# Designing a minibinder against a Bacteroidota toxin-antitoxin repressor

The surface covered by this binder was a patch of hydrophobic and aromatic strand residues, flanked by helices and rimmed with lysines and glutamates. It belonged to a Bacteroidota protein, the cytotoxic translational repressor of a toxin-antitoxin stability system. All structures and outcomes here came from computation, with none measured at the bench.

Target sequence: MSFEVVITPVFKKLFKKLTKKYPSLKNELEVLIEKLSEEPDFGIPLGQNLYKIRISISSKNRGKSGGARVISFMLRREEEVYLVYIYDKSELDNLTKDEINSIIIELGLK

Starting minibinder, 63 residues: SMKELIKKLKEAMKKNNAEEAAIILKKLFADFGENNFELLKIFIEIIKNNPEIRKKYKELLKQ

Predicted complex (target, then binder):
Amino acid sequence: MSFEVVITPVFKKLFKKLTKKYPSLKNELEVLIEKLSEEPDFGIPLGQNLYKIRISISSKNRGKSGGARVISFMLRREEEVYLVYIYDKSELDNLTKDEINSIIIELGLK
Amino acid sequence: SMKELIKKLKEAMKKNNAEEAAIILKKLFADFGENNFELLKIFIEIIKNNPEIRKKYKELLKQ
């Protein structure tokens, strides 16, 4: 039984920007989409059916923690996973990090 | 403007016009959703709680 993976316009816009800088993300997203279709709760649960998923960026080299992060929203009953946000952890400015952390806290970690 | 789209979204939802609501939701999230996490929260709530809007939204993404 496979879930439908829905790519949101915001995710697509952010992903396009990142793949210009890190072309290897294209293949990594393809692998992730296949993974999510079979394992829709893959990643670190944030609560409220949100998950944080780590993707390596091979061109950044050195260390697993230096890659990109994907935020997914999973609807188990509907068999759907929405890809709603993507960011490069090392390039996120302090304001954007605070905003992302705020949504994670409000929706998941409270 | 974002305010105008939010007003139109609320009106479409009151009328149970799922297609109009989905069109407005798609435009609102696409135009203003980057770095606006209140809109992301609103998007998630609407998609989660409104099956007809969710159906139309997915149809719009496939076009």

Each design added substitutions to the working design, meaning the best one so far, and was compared with it. All substitutions were in the binder.

## Helix 3 and the target's strands

Owing to N35D and I47F together, the complex was predicted to weaken. Binder N35 had hydrogen-bonded to target Y85, and I47 had packed against target Y82. Aspartate loses the amide donor and phenylalanine needs more room, but the variant had no reliable pose to show which mattered.

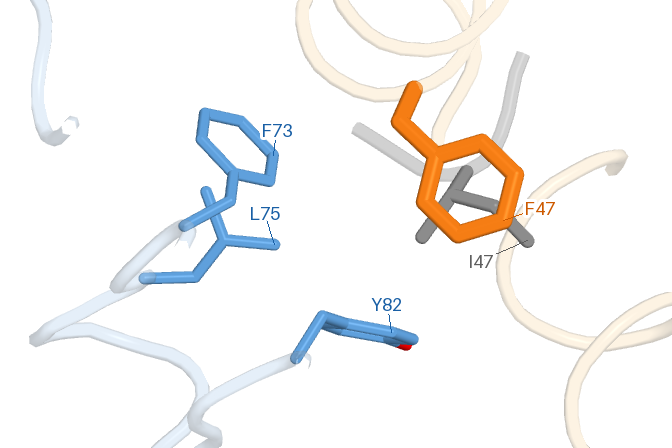
I47F near target F73, L75 and Y82, with the old side chain gray, the new one orange and target residues blue. Each close-up shows one of several predicted models, with close polar atoms joined by dashes; only those that persist from model to model count as bonds in the text.

In our computational screen, F37K with R54K was predicted to weaken binding. Binder F37 had rested on target Y85, E99 and I103, while R54 had formed salt bridges to target E78 and E80. The model could not place this variant confidently. Lysine is a poor stand-in for a packed ring, and it keeps arginine's charge without the broad guanidinium group.

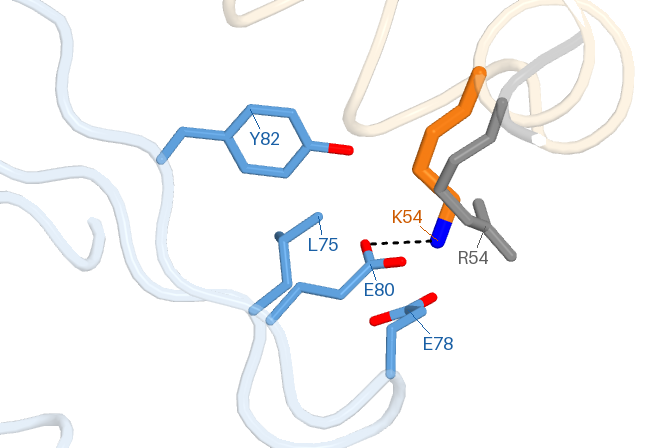
R54K near target L75, E78, E80 and Y82.

Swapped into the working design, F43Y and I44R impaired predicted binding. Binder F43 had touched target T8, and I44 had sat against target F73. The binding mode became uncertain, plausibly because a hydroxyl and a charge had entered a largely nonpolar contact.

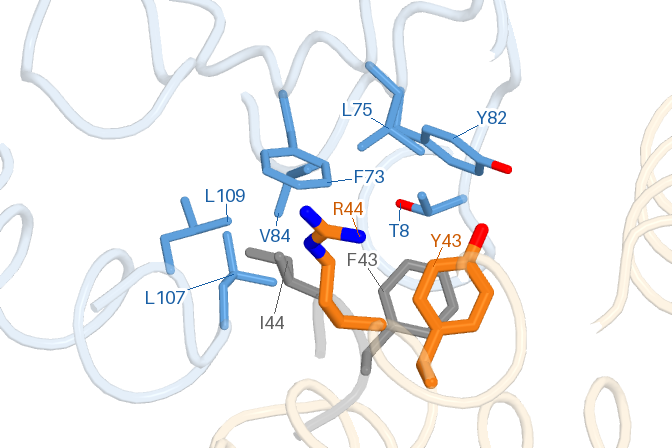
I44R and F43Y near target T8, F73, Y82 and V84.

With E38L and I47Q, the modelled complex weakened and no clear arrangement emerged. Removing binder E38 should have eased its repulsion with target E106. Any such benefit may have been outweighed by putting a polar amide where I47 had met target Y82.

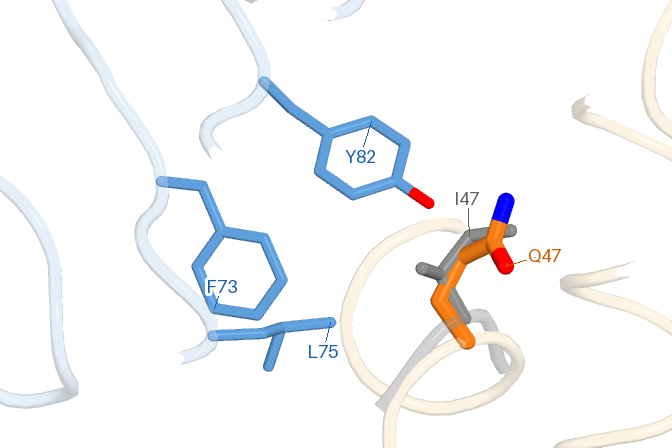
I47Q near target F73, L75 and Y82, with the variant laid onto the earlier design's pose.

The pair I44F and K58H was predicted to weaken binding. Binder K58 had bridged target E4 and E80, a job that the shorter, mostly neutral histidine is ill suited to. A ring at position 44 might also have crowded target F73, though the pose was too uncertain to tell.

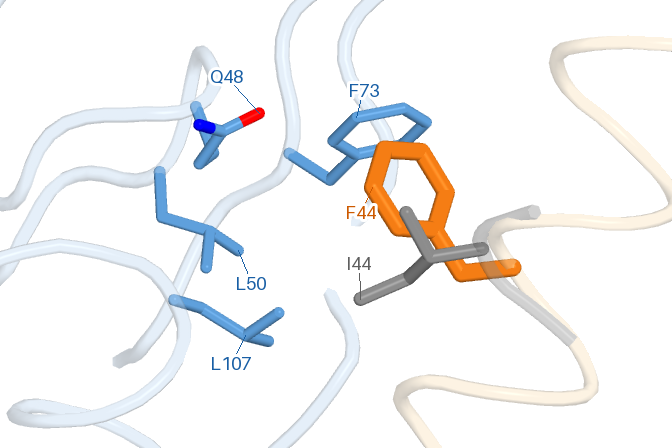
I44F near target L50, F73 and L107, with the variant laid onto the earlier design's pose.

Introduced together, K8I, F37K, I47F and R54K impaired predicted binding, again without a dependable pose. Binder K8 had made no lasting contact with the target. The other three had all appeared in weaker designs already, and they disturbed the contacts with target Y85, Y82 and the E78/E80 pair at once.

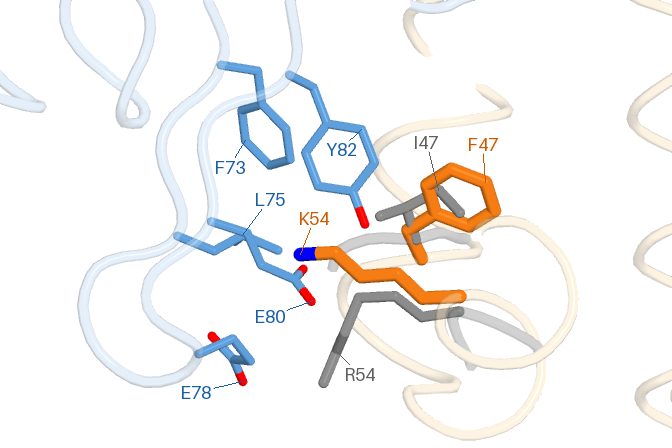
R54K and I47F near target F73, E78, E80 and Y82, with the variant laid onto the earlier design's pose.

Owing to F37H and I47L, the complex was expected to weaken. Histidine offered a more polar ring to target Y85 and I103, and leucine moved the side-chain branch facing target Y82. Even these modest changes left the placement unresolved, hinting that polarity or shape mattered closely here. The starting sequence remained the working design.

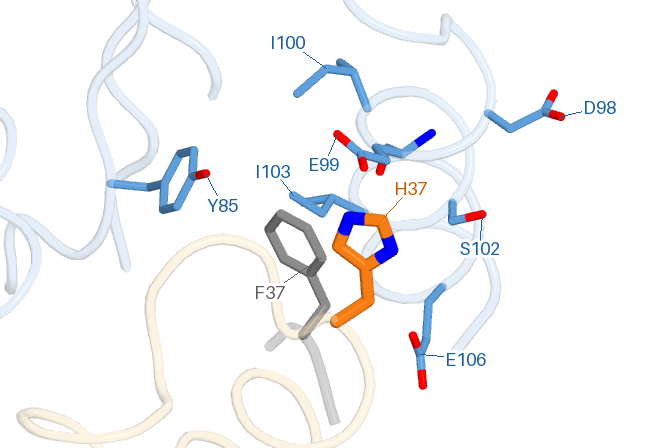
F37H near target Y85, E99, I103 and E106.

In the screen, E38R, L40I, I46T and K56A together were predicted to strengthen binding. Binder R38 replaced the like-charge encounter with target E106 by a salt bridge, and I40 kept the contact with target V84 while also reaching Y85. Positions 46 and 56 had no steady target contact before or after.

Elsewhere, binder K26 picked up target P9, and the hydrogen bond to target Y85 passed from binder N35 to the backbone of E34. Binder R54 lost its contact with target L75. The charge reversal and extra packing were the likeliest contributors, although neither was tested alone. All four substitutions were carried forward.

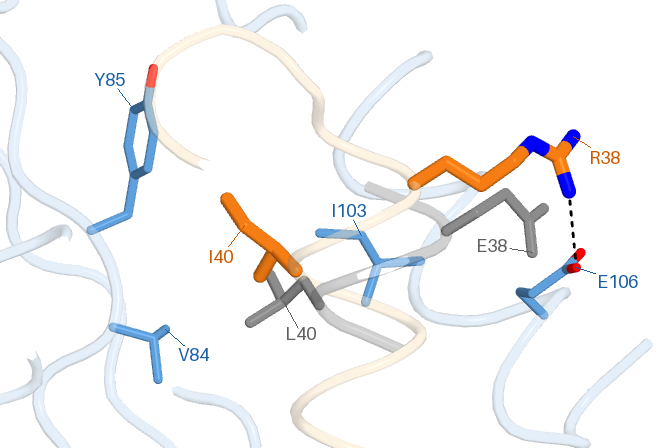
L40I and E38R near target V84, Y85, I103 and E106.

## The binder loop and the target's first helix

Added to the new working design, G33E, E34D and K48P severely impaired predicted binding. Binder G33 had grazed target V10 and Y85, E34 had paired with target K13 and K17, and K48 had lain against target F73. No trustworthy pose remained. Losing glycine's flexibility, shortening the acid's reach and putting proline in a helix were all plausible causes.

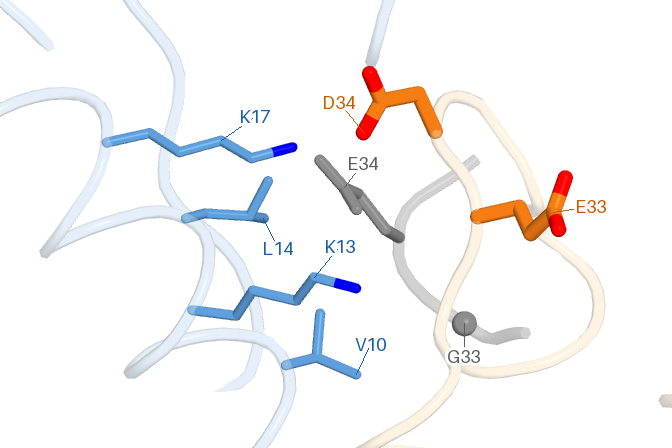
E34D and G33E near target V10, K13, L14 and K17.

With N17K, F29L and Y57F, the modelled complex strengthened greatly. Binder position 29 shifted from target T8 and V10 onto P9, and F57 packed against P9 where the tyrosine had only brushed it. Binder position 17 stayed clear of the target. The backbone of binder A30 gained a hydrogen bond to target K13 and I47 reached target F73, while K26 largely slipped off P9.

Proline's ring is a good partner for nonpolar side chains, so better seating around target P9 may explain the gain, though the three changes were never separated. This became the working design.

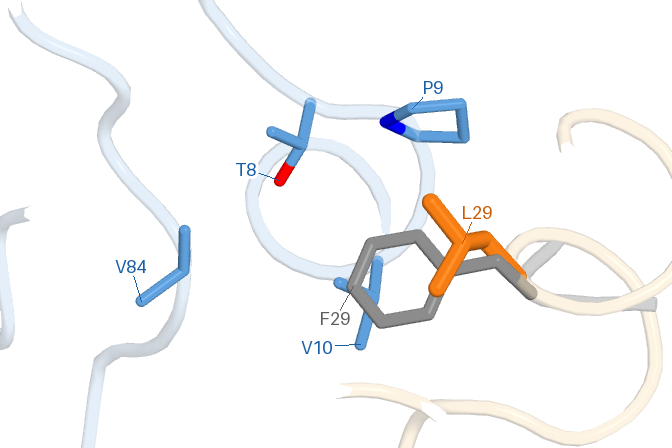
F29L near target T8, P9, V10 and V84.

The combination of E34R, K48R, R54Y and F57N was predicted to weaken binding sharply, and it could not be positioned with confidence. Binder R34 put a positive charge where glutamate had paired with target K17, and Y54 could not keep the salt bridge to target E80. N57 made a partner of target P9 polar. K48R, beside target F73, was the mildest change chemically, but its share was unknown.

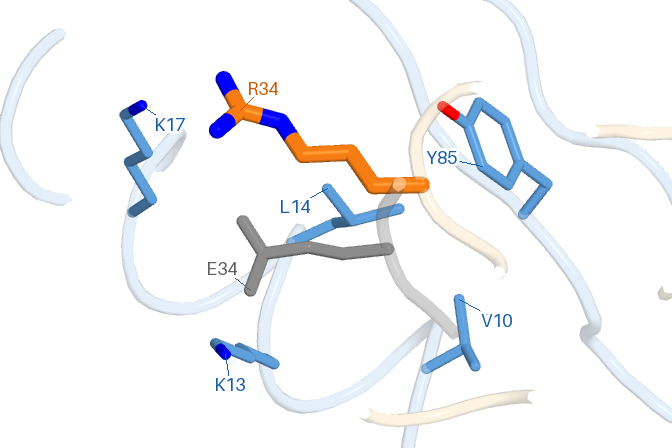
E34R near target K13, L14, K17 and Y85.

## Helices 3 and 4 along the rim

Swapped into the working design, R54H and F57G greatly impaired predicted binding. Binder R54 had lain across target E78, E80 and Y82, and histidine probably lacked the length and charge to replace it. Glycine removed the ring that had covered target P9 and may also have loosened helix 4. No convincing pose was found.

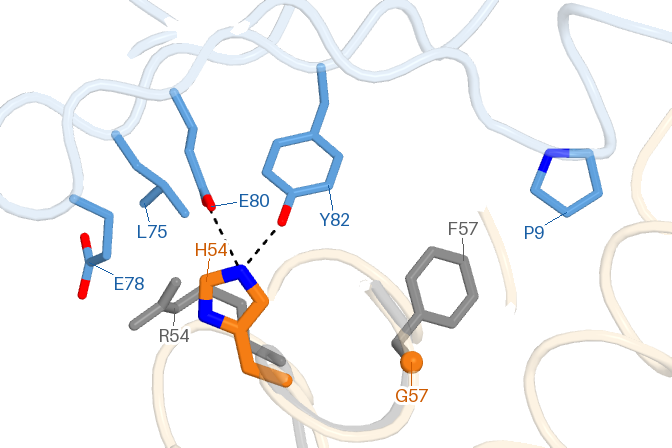
R54H and F57G near target P9, E78, E80 and Y82.

Owing to K41Y and L61F, the complex was predicted to weaken substantially. Binder Y41 packed against target E106 and L107, where the lysine had only skimmed E106, and F61 added target T8 to the existing contact with P9. The contacts did not explain the loss, a reminder that touching more residues need not make a better interface.

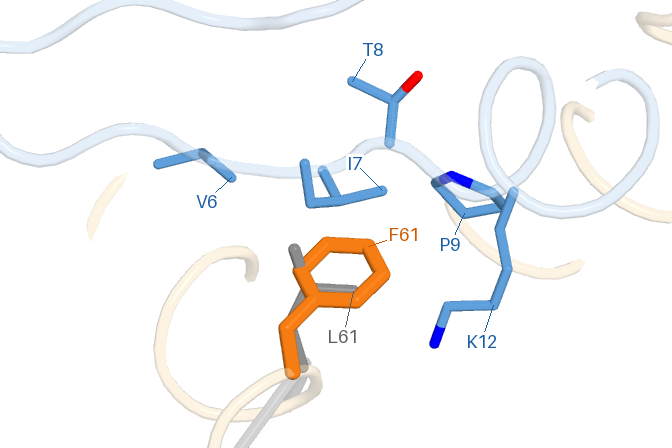
L61F near target I7, T8, P9 and K12.

In the screen, F37K, K41A and F57L were predicted to weaken binding markedly, leaving the pose in doubt. Binder F37 had by now been packing against target Y85, I103 and L107, an unwelcoming place for a charge. Alanine removed a positive charge near target E106, and leucine offered target P9 less surface than phenylalanine had.

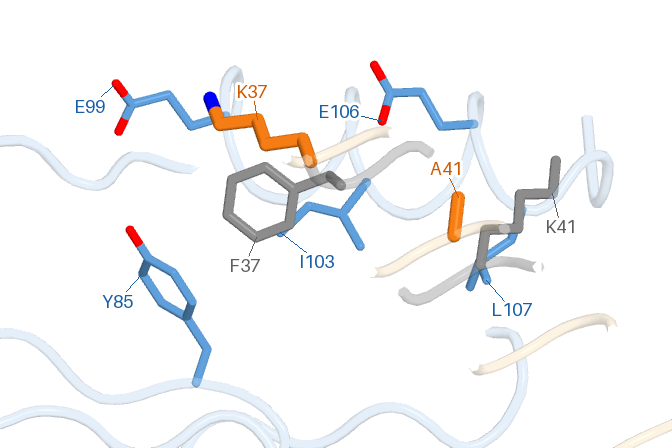
F37K and K41A near target Y85, I103, E106 and L107.

Placed in the working design, F43Y and L61S badly impaired predicted binding. Binder F43 had contacted target T8 and Y82, and L61 had rested on target P9. Both substitutions put hydroxyl groups into packing positions, and serine also gave up bulk. Without a settled pose, that explanation remained an inference.

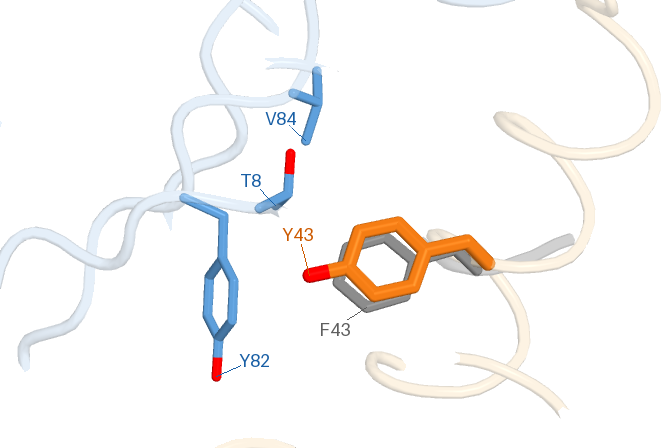
F43Y near target T8, Y82 and V84.

## Helix 2 and the contacts around target P9

With A30Q, I44F and L61Y, the modelled complex weakened greatly and had no well-defined arrangement. Binder A30 had bonded to target K13 through its backbone, which glutamine could in principle also do. The new rings facing target F73 and P9 were the likelier trouble, since aromatics at binder positions 44 and 61 had each appeared in a weaker design before.

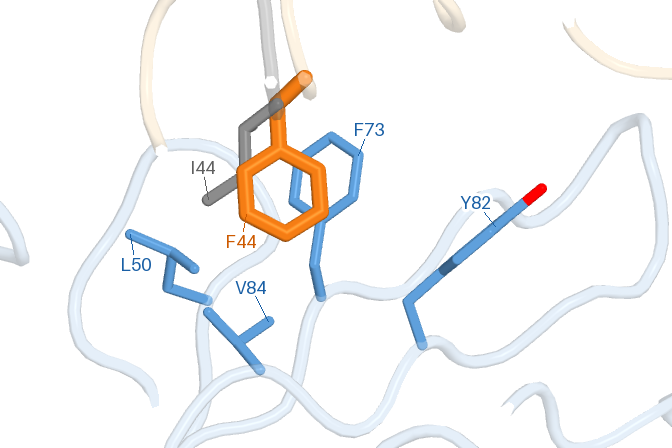
I44F near target L50, F73, Y82 and V84.

The pair K26A and A30E was predicted to strengthen binding. Binder position 26 still only grazed target P9, and position 30 kept its backbone hydrogen bond to target K13, so the contacts offered no explanation. Removing a positive charge and adding a negative one may have suited the lysines on this target helix. Both substitutions joined the working design.

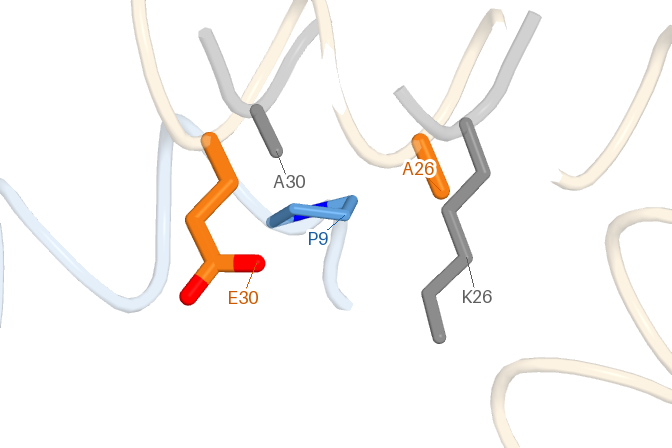
A30E and K26A near target P9.

Swapped into that design, E30V and K62Y strongly impaired predicted binding. Binder V30 kept the backbone bond to target K13 and added packing on P9. Y62 hydrogen-bonded to and packed against target E4, which the lysine had hardly reached. These extra contacts did not account for the result. Each substitution did remove a charge near an opposite one on the target, which may have mattered.

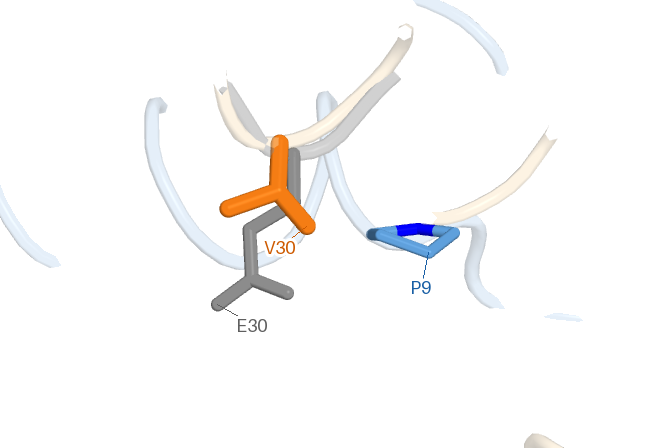
E30V near target P9.

## What the target wants from a binder

The best design overall was the one completed by K26A and A30E. It also carried N17K, F29L, E38R, L40I, I46T, K56A and Y57F, and it was predicted to bind far better than the start, with a confidently modelled interface.

Final sequence: SMKELIKKLKEAMKKNKAEEAAIILAKLLEDFGENNFRLIKIFIETIKNNPEIRKAFKELLKQ

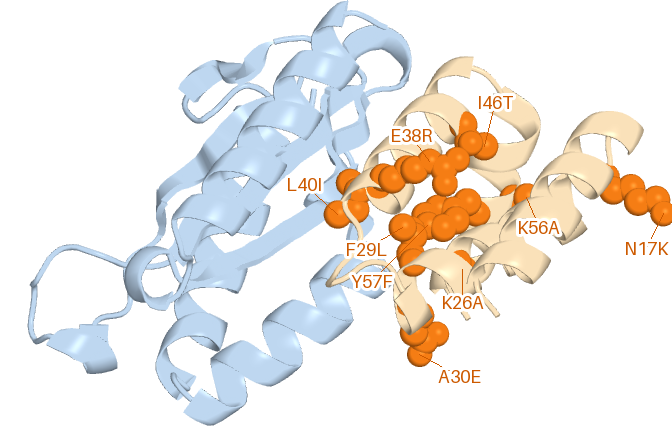
The whole final complex, with the target pale blue, the binder pale orange and the side chains that differ from the start as orange spheres.

The predictions favored a nonpolar centre on helix 3. Binder F37 covered target Y85, I100 and I103, I40 met V84 and Y85, and F43 lay on T8, Y82 and V84. Isoleucines at binder positions 44 and 47 and the stem of K48 surrounded target F73. A second nonpolar cluster, binder L29, F57 and L61, enclosed target P9.

At the rim, the predictions favored long side chains of complementary charge. Binder E34 paired with target K17, K41 with E106, R54 with E80, and K58 with both E4 and E80. The backbones of binder E30 and E34 bonded to target K13 and Y85. Arginine at binder position 38 came with a predicted gain, although its salt bridge was not among the final contacts.

The predictions disfavored designs with polar or charged residues in either nonpolar cluster, aromatic rings at binder positions 44, 47 or 61, or shortened, neutralized or reversed charges at the salt-bridging positions. Because substitutions always came in groups, these were trends across designs, and no single residue's effect was established.